# Designing a nanobody against archaeal DndE

Target, the archaeal DNA sulfur modification protein DndE: MESFNRIRISSDSTIKLRTLKTRTGLTPNLLCRIGLCYSLNKGPTPKGITEIDEEGQEFNRYTLTGQFDIYIIALIKQRCLIDEINPKSSFIEQFKLHLNNGIQLMYGRVRSLMDINNLLDDTK

Starting nanobody, numbered sequentially along its chain: DVQLVESGGGLVQAGGSLGLSCAASGTTSNILLMGWYRQAPGKQREMVATSTKNGKTLYADSAKGRFTISRDNAKNTVYLQMNSLKPEDTAVYYCNYDKTDENDDWETYWGQGTQVTVSS

Here is the predicted structure of the unmutated complex.
Amino acid sequence: MESFNRIRISSDSTIKLRTLKTRTGLTPNLLCRIGLCYSLNKGPTPKGITEIDEEGQEFNRYTLTGQFDIYIIALIKQRCLIDEINPKSSFIEQFKLHLNNGIQLMYGRVRSLMDINNLLDDTK
Amino acid sequence: DVQLVESGGGLVQAGGSLGLSCAASGTTSNILLMGWYRQAPGKQREMVATSTKNGKTLYADSAKGRFTISRDNAKNTVYLQMNSLKPEDTAVYYCNYDKTDENDDWETYWGQGTQVTVSS
Repeated sequence: MESFNRIRISSDSTIKLRTLKTRTGLTPNLLCRIGLCYSLNKGPTPKGITEIDEEGQEFNRYTLTGQFDIYIIALIKQRCLIDEINPKSSFIEQFKLHLNNGIQLMYGRVRSLMDINNLLDDTK
Repeated sequence: DVQLVESGGGLVQAGGSLGLSCAASGTTSNILLMGWYRQAPGKQREMVATSTKNGKTLYADSAKGRFTISRDNAKNTVYLQMNSLKPEDTAVYYCNYDKTDENDDWETYWGQGTQVTVSS
């Protein structure tokens, strides 16, 4: 498995993350962690989005994943297998796609901190 | 520990143009976003234009095609060129900077604002 220490989100995701921080009061890394997990649980990323700009916020990977790094790795691999994607060749790409997709989904669904709880109900 | 100084506001006739600038001083490393917001009387502050450090921009629908944001990273200065101004653009314009810290969190800084008034 190829190790990496830093990951960068898109410019659009960065601007939306700024809005999410204002709405919720949560830190950017925590919002990204929630969004990533939400996107992984929802399904594959939208088709036709295979490349995204990487000109936004850069994160330390372990600040982003926190104490759940091993769990998040497992979730990404599981998502890849369900979606018939080779996790060995696409792991980092899928990480980036789901991270940016998670921010998009939260931007559309989360208007305040209390709406984070509503994300859990949407997973059924 | 970042100070923002806006300039360039004023009174202009509808259809006219106005350029705003905002210089940041102090500890300016790690500036991520630089942008312009505006607030008309009785309304909430709204985004007008935002620029990333790498030059990507996002505009509010009301600004697209009329306003141009640019930045000079060497001078830590952001500009807003406003063309085809309408009375609806009348507001106090604020620049802002978002700066990352060592924990990947953000600190947001605002200027004191500059008045733009567009007469018909």

All structures and outcomes here are computed from predicted interfaces rather than measured.

## Trial 1: p.Asp104Thr and p.Trp106Lys

Both edits fall in the binder's CDR3. Asp104 rests against target Phe59 and hydrogen-bonds to the backbone of target Asn60. Trp106 lies among target Thr14, Leu17, Arg18, Lys21, Pro28 and Gln57, hydrogen-bonding to the last.

With both installed, the binder is predicted to prove far inferior, and the starting design remains the parent. The variant cannot be placed reliably on the target. A lysine near target Arg18 and Lys21 may be repelled, although the edits cannot be separated.

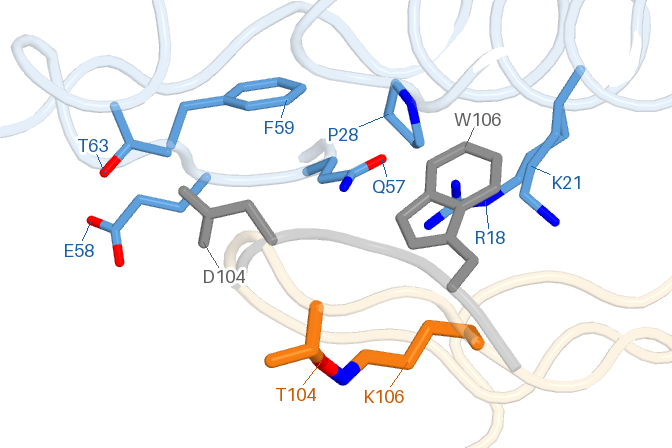
The p.Trp106Lys and p.Asp104Thr sites near target Arg18, Lys21, Pro28 and Phe59, with old side chains gray, new ones orange and target residues blue. Here and below, any dashes link polar atoms that lie close in one sampled model; only those that persist from model to model count as bonds in the text.

## Trial 2: p.Leu33Phe

Leu33, in the binder's CDR1, sits against Thr14 and Arg18 on a target helix.

The edit renders the binder less potent in the prediction and is dropped. No dependable binding geometry emerges. Phenylalanine is still hydrophobic, so its larger, rigid ring is the likely difficulty.

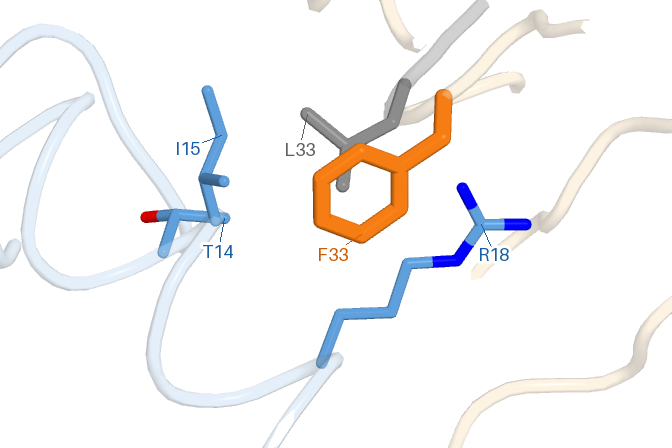
The p.Leu33Phe site with target Thr14, Ile15 and Arg18.

## Trial 3: p.Leu32Ser and p.Thr108Tyr

The binder's CDR1 Leu32 contacts target Thr14 and Gln57, while CDR3 Thr108 only grazes target Arg18.

This mutant looks like a step backward in predicted binding and is set aside. Its placement is uncertain. Serine may be too short to reach the target, or tyrosine may crowd it.

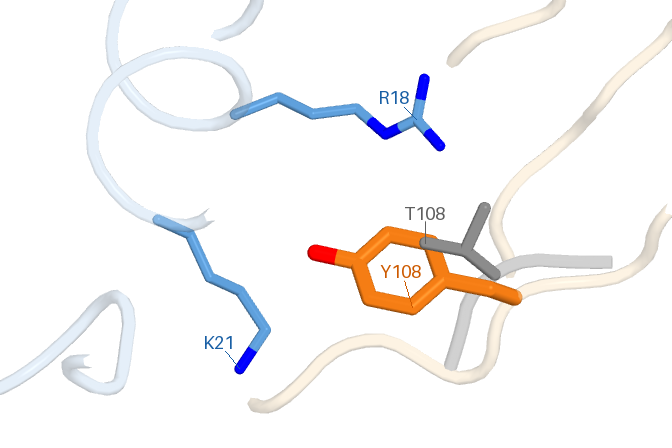
The p.Thr108Tyr site with target Arg18 and Lys21.

## Trial 4: p.Leu33Tyr

The binder's Leu33, beside target Thr14 and Arg18, now becomes an aromatic residue with a hydroxyl group.

The edit hurts predicted binding severely, so leucine stays. The model settles on no trustworthy arrangement. As with phenylalanine, the ring probably fits poorly, and the hydroxyl may add the cost of burying a polar group.

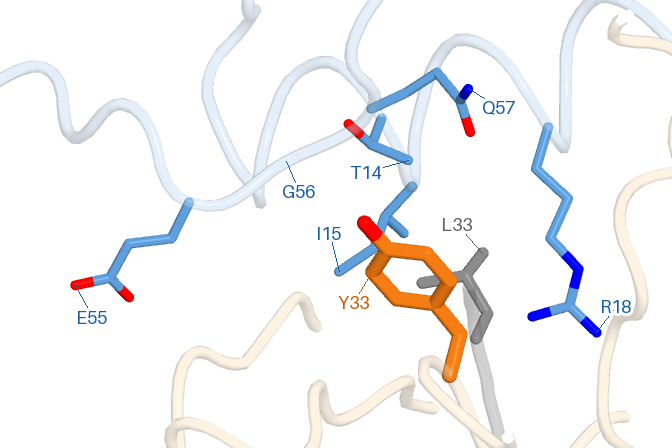
The p.Leu33Tyr site with target Thr14, Ile15, Arg18 and Gln57.

## Trial 5: p.Asp104Asn

This edit removes the charge but preserves the shape of the binder's Asp104, which meets target Phe59 and the Asn60 backbone.

In this variant, the modelled association is about as strong as in the parent, which is retained. Asn104 keeps both interactions and also contacts and hydrogen-bonds to target Asn29. The backbone of binder Asn103 bonds to that residue too, while binder Asp105 loses touch with target Thr27. A small polar side chain, charged or not, appears sufficient in this parent.

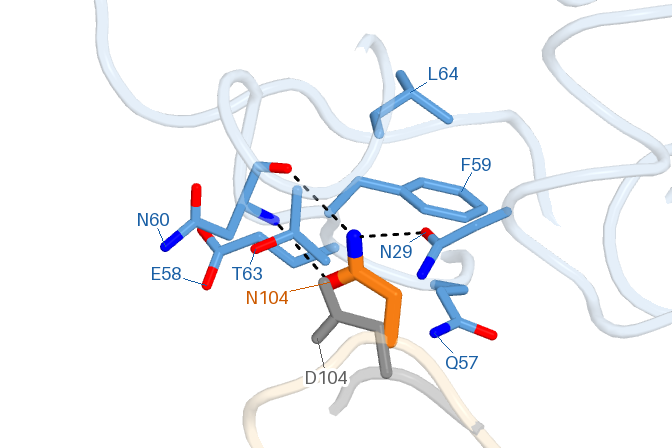
The p.Asp104Asn site with target Asn29, Phe59 and Asn60.

## Trial 6: p.Lys56Arg and p.Asp98Ser

The binder's CDR2 Lys56 touches target Ser11, and CDR3 Asp98 lies against target Arg18, forming a salt bridge.

With these edits installed, the binder is expected to be inferior, and neither is kept. The complex is too uncertain for contacts to be read. Serine cannot form the salt bridge, which is a plausible cause, but the arginine may also contribute.

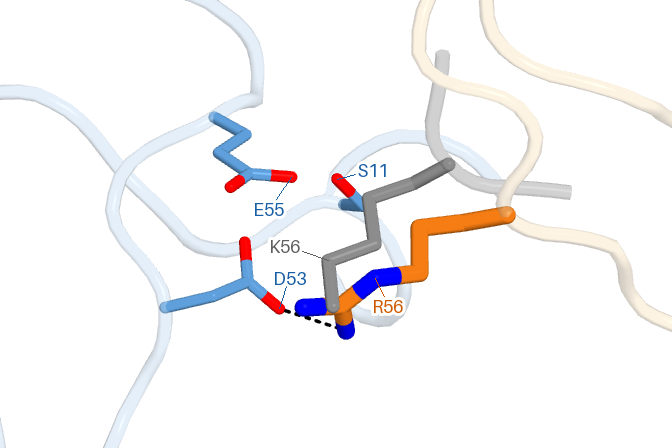
The p.Lys56Arg site with target Ser11, Asp53 and Glu55.

## Trial 7: p.Asn54Arg

Asn54, in the binder's CDR2, contacts Glu55 in a target loop.

The edit leaves predicted potency essentially unchanged, and the parent stands. Arg54 touches target Glu55 without forming a salt bridge. Opposite charges may gain little here if both remain exposed to water.

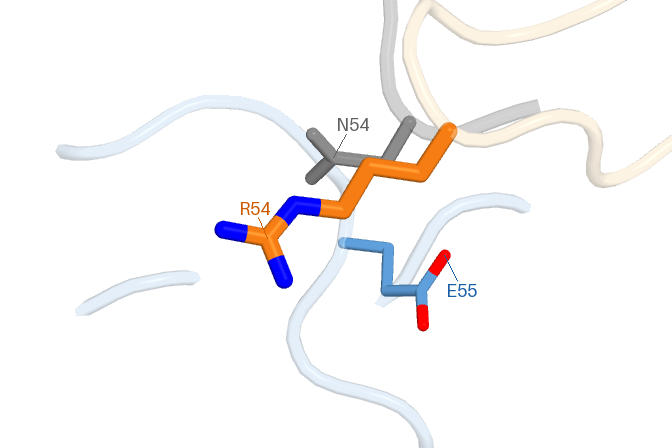
The p.Asn54Arg site with target Glu55.

## Trial 8: p.Leu33Asp and p.Asn54Tyr

The binder's Leu33, against target Thr14 and Arg18, becomes acidic, while its Asn54, against target Glu55, becomes aromatic.

The mutant looks like a long step backward in the prediction and is discarded. It has no well-defined position on the target. Aspartate might pair with target Arg18, but it gives up leucine's nonpolar surface. That loss is the likelier cause, given the earlier sensitivity of position 33, though the tyrosine is untested alone.

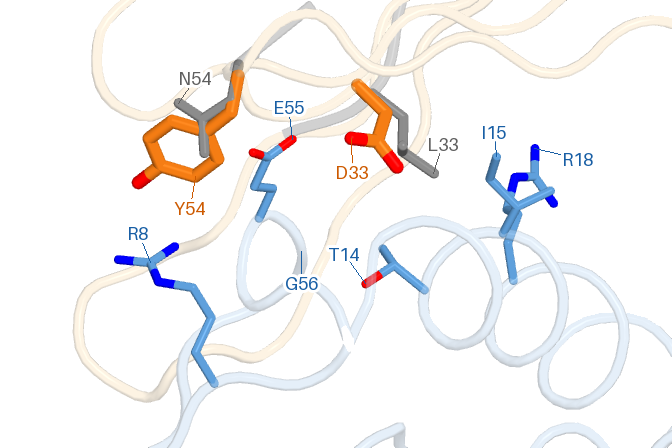
The p.Leu33Asp and p.Asn54Tyr variant laid onto the parent's pose, with target Thr14, Arg18 and Glu55.

## Trial 9: p.Leu33Lys

Here a long, positively charged side chain replaces the binder's Leu33 next to target Thr14 and Arg18.

The edit greatly harms predicted binding and is not carried forward. No credible docking is found. Repulsion from target Arg18 may contribute, but the series as a whole suggests a site suited to leucine's compact, nonpolar shape.

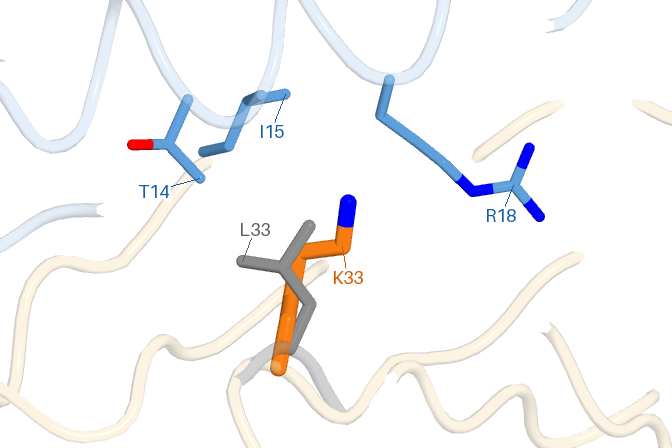
The p.Leu33Lys variant laid onto the parent's pose, with target Thr14, Ile15 and Arg18.

## Trial 10: p.Leu32Gln and p.Lys56Tyr

In the parent, binder Leu32 meets target Thr14 and Gln57, and binder Lys56 reaches only target Ser11.

In this variant, the computed association is stronger, and it becomes the parent. Gln32 merely brushes target Thr14 and Gly56, whereas Tyr56 covers target Ser11, Asp12 and Ile15 and hydrogen-bonds to Asp12.

Elsewhere, binder Leu58 reaches target Lys16, binder Thr100 hydrogen-bonds to target Gln57, and binder Asp104 forms a salt bridge with target Arg6. Binder Thr52 leaves target Ser11, and binder Asp105 loses its salt bridge to target Lys21. A ring that lies along the helix and presents a hydroxyl could explain the gain, but this trial does not isolate it.

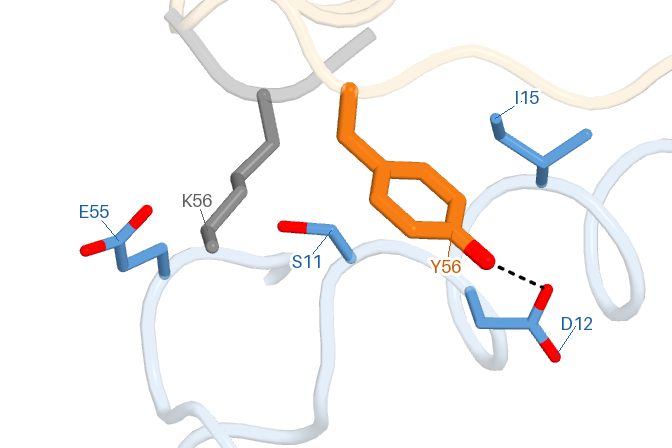
The p.Lys56Tyr site with target Ser11, Asp12 and Ile15.

## Trial 11: p.Leu33Thr and p.Thr50Phe

The binder's Leu33 adjoins target Thr14 and Arg18, and its CDR2 Thr50 rests on target Ile15 in the same helix.

With both edits installed, the binder is predicted to be much inferior, so the parent is unchanged. Its orientation is unresolved. Threonine may underfill the leucine site, phenylalanine may crowd target Ile15, or both.

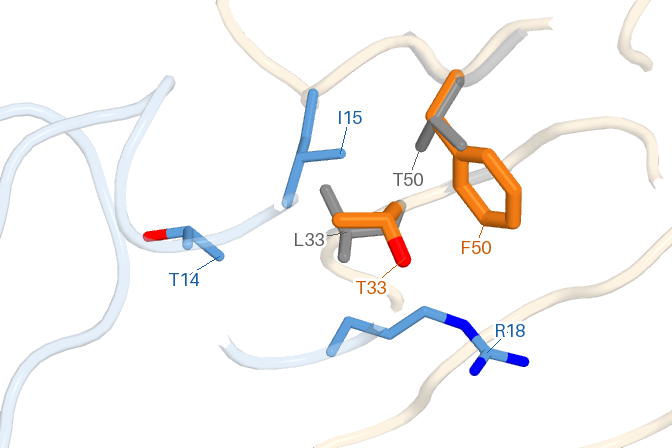
The p.Leu33Thr and p.Thr50Phe sites with target Thr14, Ile15 and Arg18.

## Trial 12: p.Leu58Ile and p.Thr100Met

The binder's CDR2 Leu58 contacts target Ile15 and Lys16, and CDR3 Thr100 hydrogen-bonds to target Gln57.

The pair renders the binder about equally potent in the model and is not adopted. Ile58 retains only target Ile15, while Met100 trades the hydrogen bond for contact with target Gln57 and Phe59. Binder Gln32 gains a hydrogen bond to the target Glu55 backbone, and binder Thr52 and Asn54 engage target Ser11, but the salt bridge to target Arg6 disappears. Gains and losses seem to cancel.

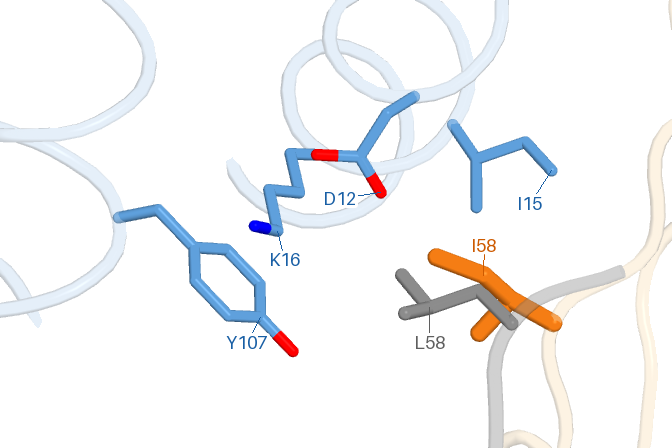
The p.Leu58Ile site with target Ile15 and Lys16.

## Trial 13: p.Tyr56Gln

The binder's Tyr56 spans target Ser11, Asp12 and Ile15 and hydrogen-bonds to Asp12.

Predicted binding falls sharply, and tyrosine is retained. The variant cannot be positioned with confidence. Glutamine can donate a hydrogen bond but lacks a broad, rigid face, so the ring probably matters. This supports a role for tyrosine in the gain of trial 10.

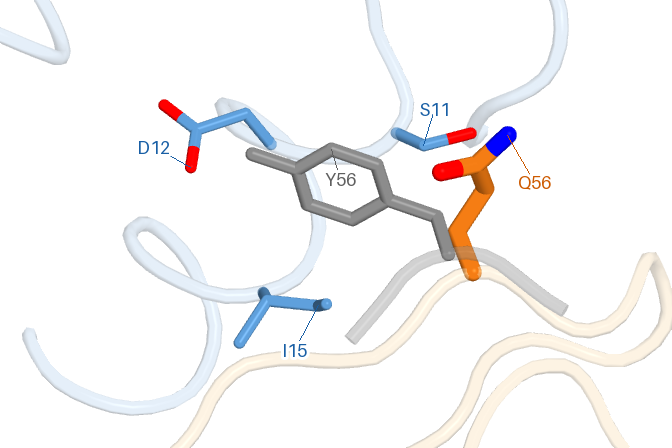
The p.Tyr56Gln site with target Ser11, Asp12 and Ile15.

## Trial 14: p.Gln32Arg

The binder's Gln32 makes only glancing contact with target Thr14 and Gly56.

In this variant, the modelled association is stronger than in the parent, which it replaces. Arg32 lies near the similarly charged target Arg8. Binder framework residue Trp110 gains contact with target Thr22, while binder Asp104 loses its salt bridge to target Arg6. These contacts do not readily explain the improvement.

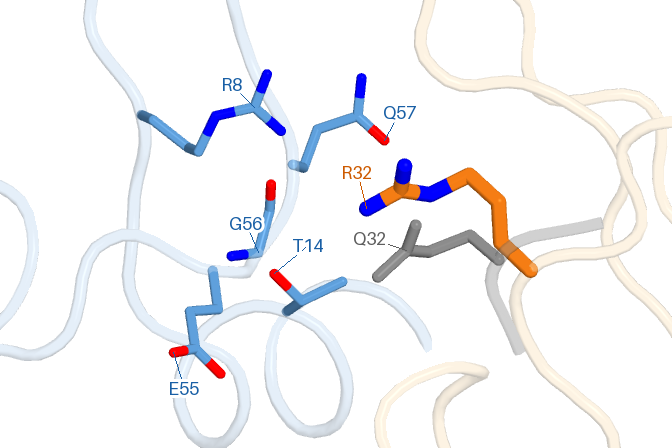
The p.Gln32Arg site with target Arg8, Thr14, Glu55 and Gln57.

## Trial 15: p.Thr52Leu and p.Trp106Thr

In this parent, the binder's CDR2 Thr52 touches target Ile15. Its Trp106 contacts target Leu17, Arg18, Pro28 and Gln57, hydrogen-bonding to the last.

The mutant looks like an improvement in predicted binding, and both edits are kept. Leu52 extends across target Ser11, Thr14 and Ile15, while Thr106 touches only target Pro28. The backbone of binder Asp104 now hydrogen-bonds to target Gln57, and binder Asp105 to target Asn29, although binder Leu33 loses target Thr14. Leucine may cover the helix better, and removing the large indole may let CDR3 settle closer. Neither edit can be credited alone, but tryptophan is evidently dispensable in this setting.

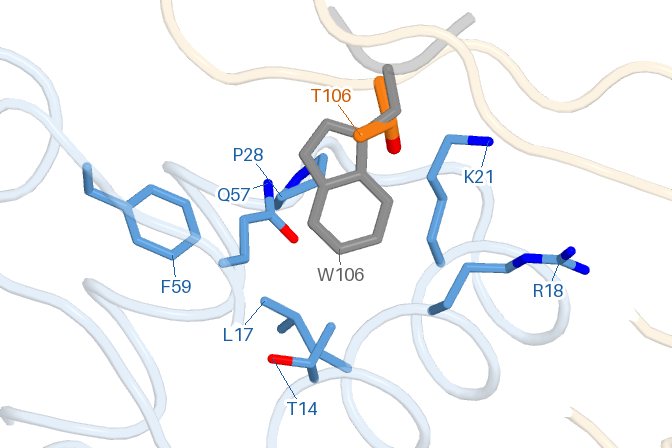
The p.Trp106Thr site with target Leu17, Arg18, Pro28 and Gln57.

## The final design

The best design comes from trial 15 and differs from the start by p.Leu32Arg, p.Thr52Leu, p.Lys56Tyr and p.Trp106Thr. It is predicted to bind far better, with a confidently modelled interface.

Final sequence: DVQLVESGGGLVQAGGSLGLSCAASGTTSNIRLMGWYRQAPGKQREMVATSLKNGYTLYADSAKGRFTISRDNAKNTVYLQMNSLKPEDTAVYYCNYDKTDENDDTETYWGQGTQVTVSS

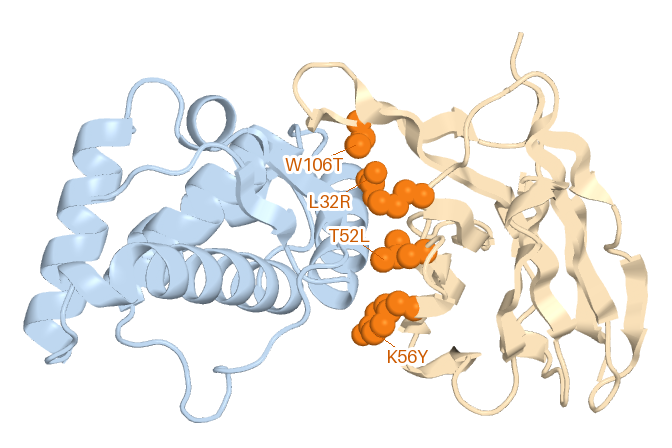
The whole final complex, with the target pale blue, the binder pale orange and side chains that differ from the start as orange spheres.

## What DndE wants from a binder

The predictions favor nonpolar coverage of the target helix from Ser11 to Arg18. The clearest preferences are binder Leu33, against target Arg18, and binder Tyr56, whose ring covers the helix while its hydroxyl can bond to target Asp12. Binder Thr50, Leu52 and Leu58 gather around target Ile15. Arginine is favored over glutamine at binder position 32 and finally rests against target Gln57.

Small polar side chains suit CDR3. Binder Asp98 forms a salt bridge with target Arg18, and binder Asn96 hydrogen-bonds to it. Binder Asp104 engages target Arg6 and the strand from Gln57 to Asn60, binder Asp105 bonds to target Asn29, and a small, neutral threonine suffices at 106 alongside Leu52. Binder positions 54, 58, 100 and 104 tolerate some variation.

The predictions argue against aromatic residues or lysine at binder position 33 and glutamine at 56. With less certainty, because these edits come only in pairs, they also disfavor aspartate or threonine at 33, a bulky ring at 50 or 108, serine at 32 or 98, and lysine at 106.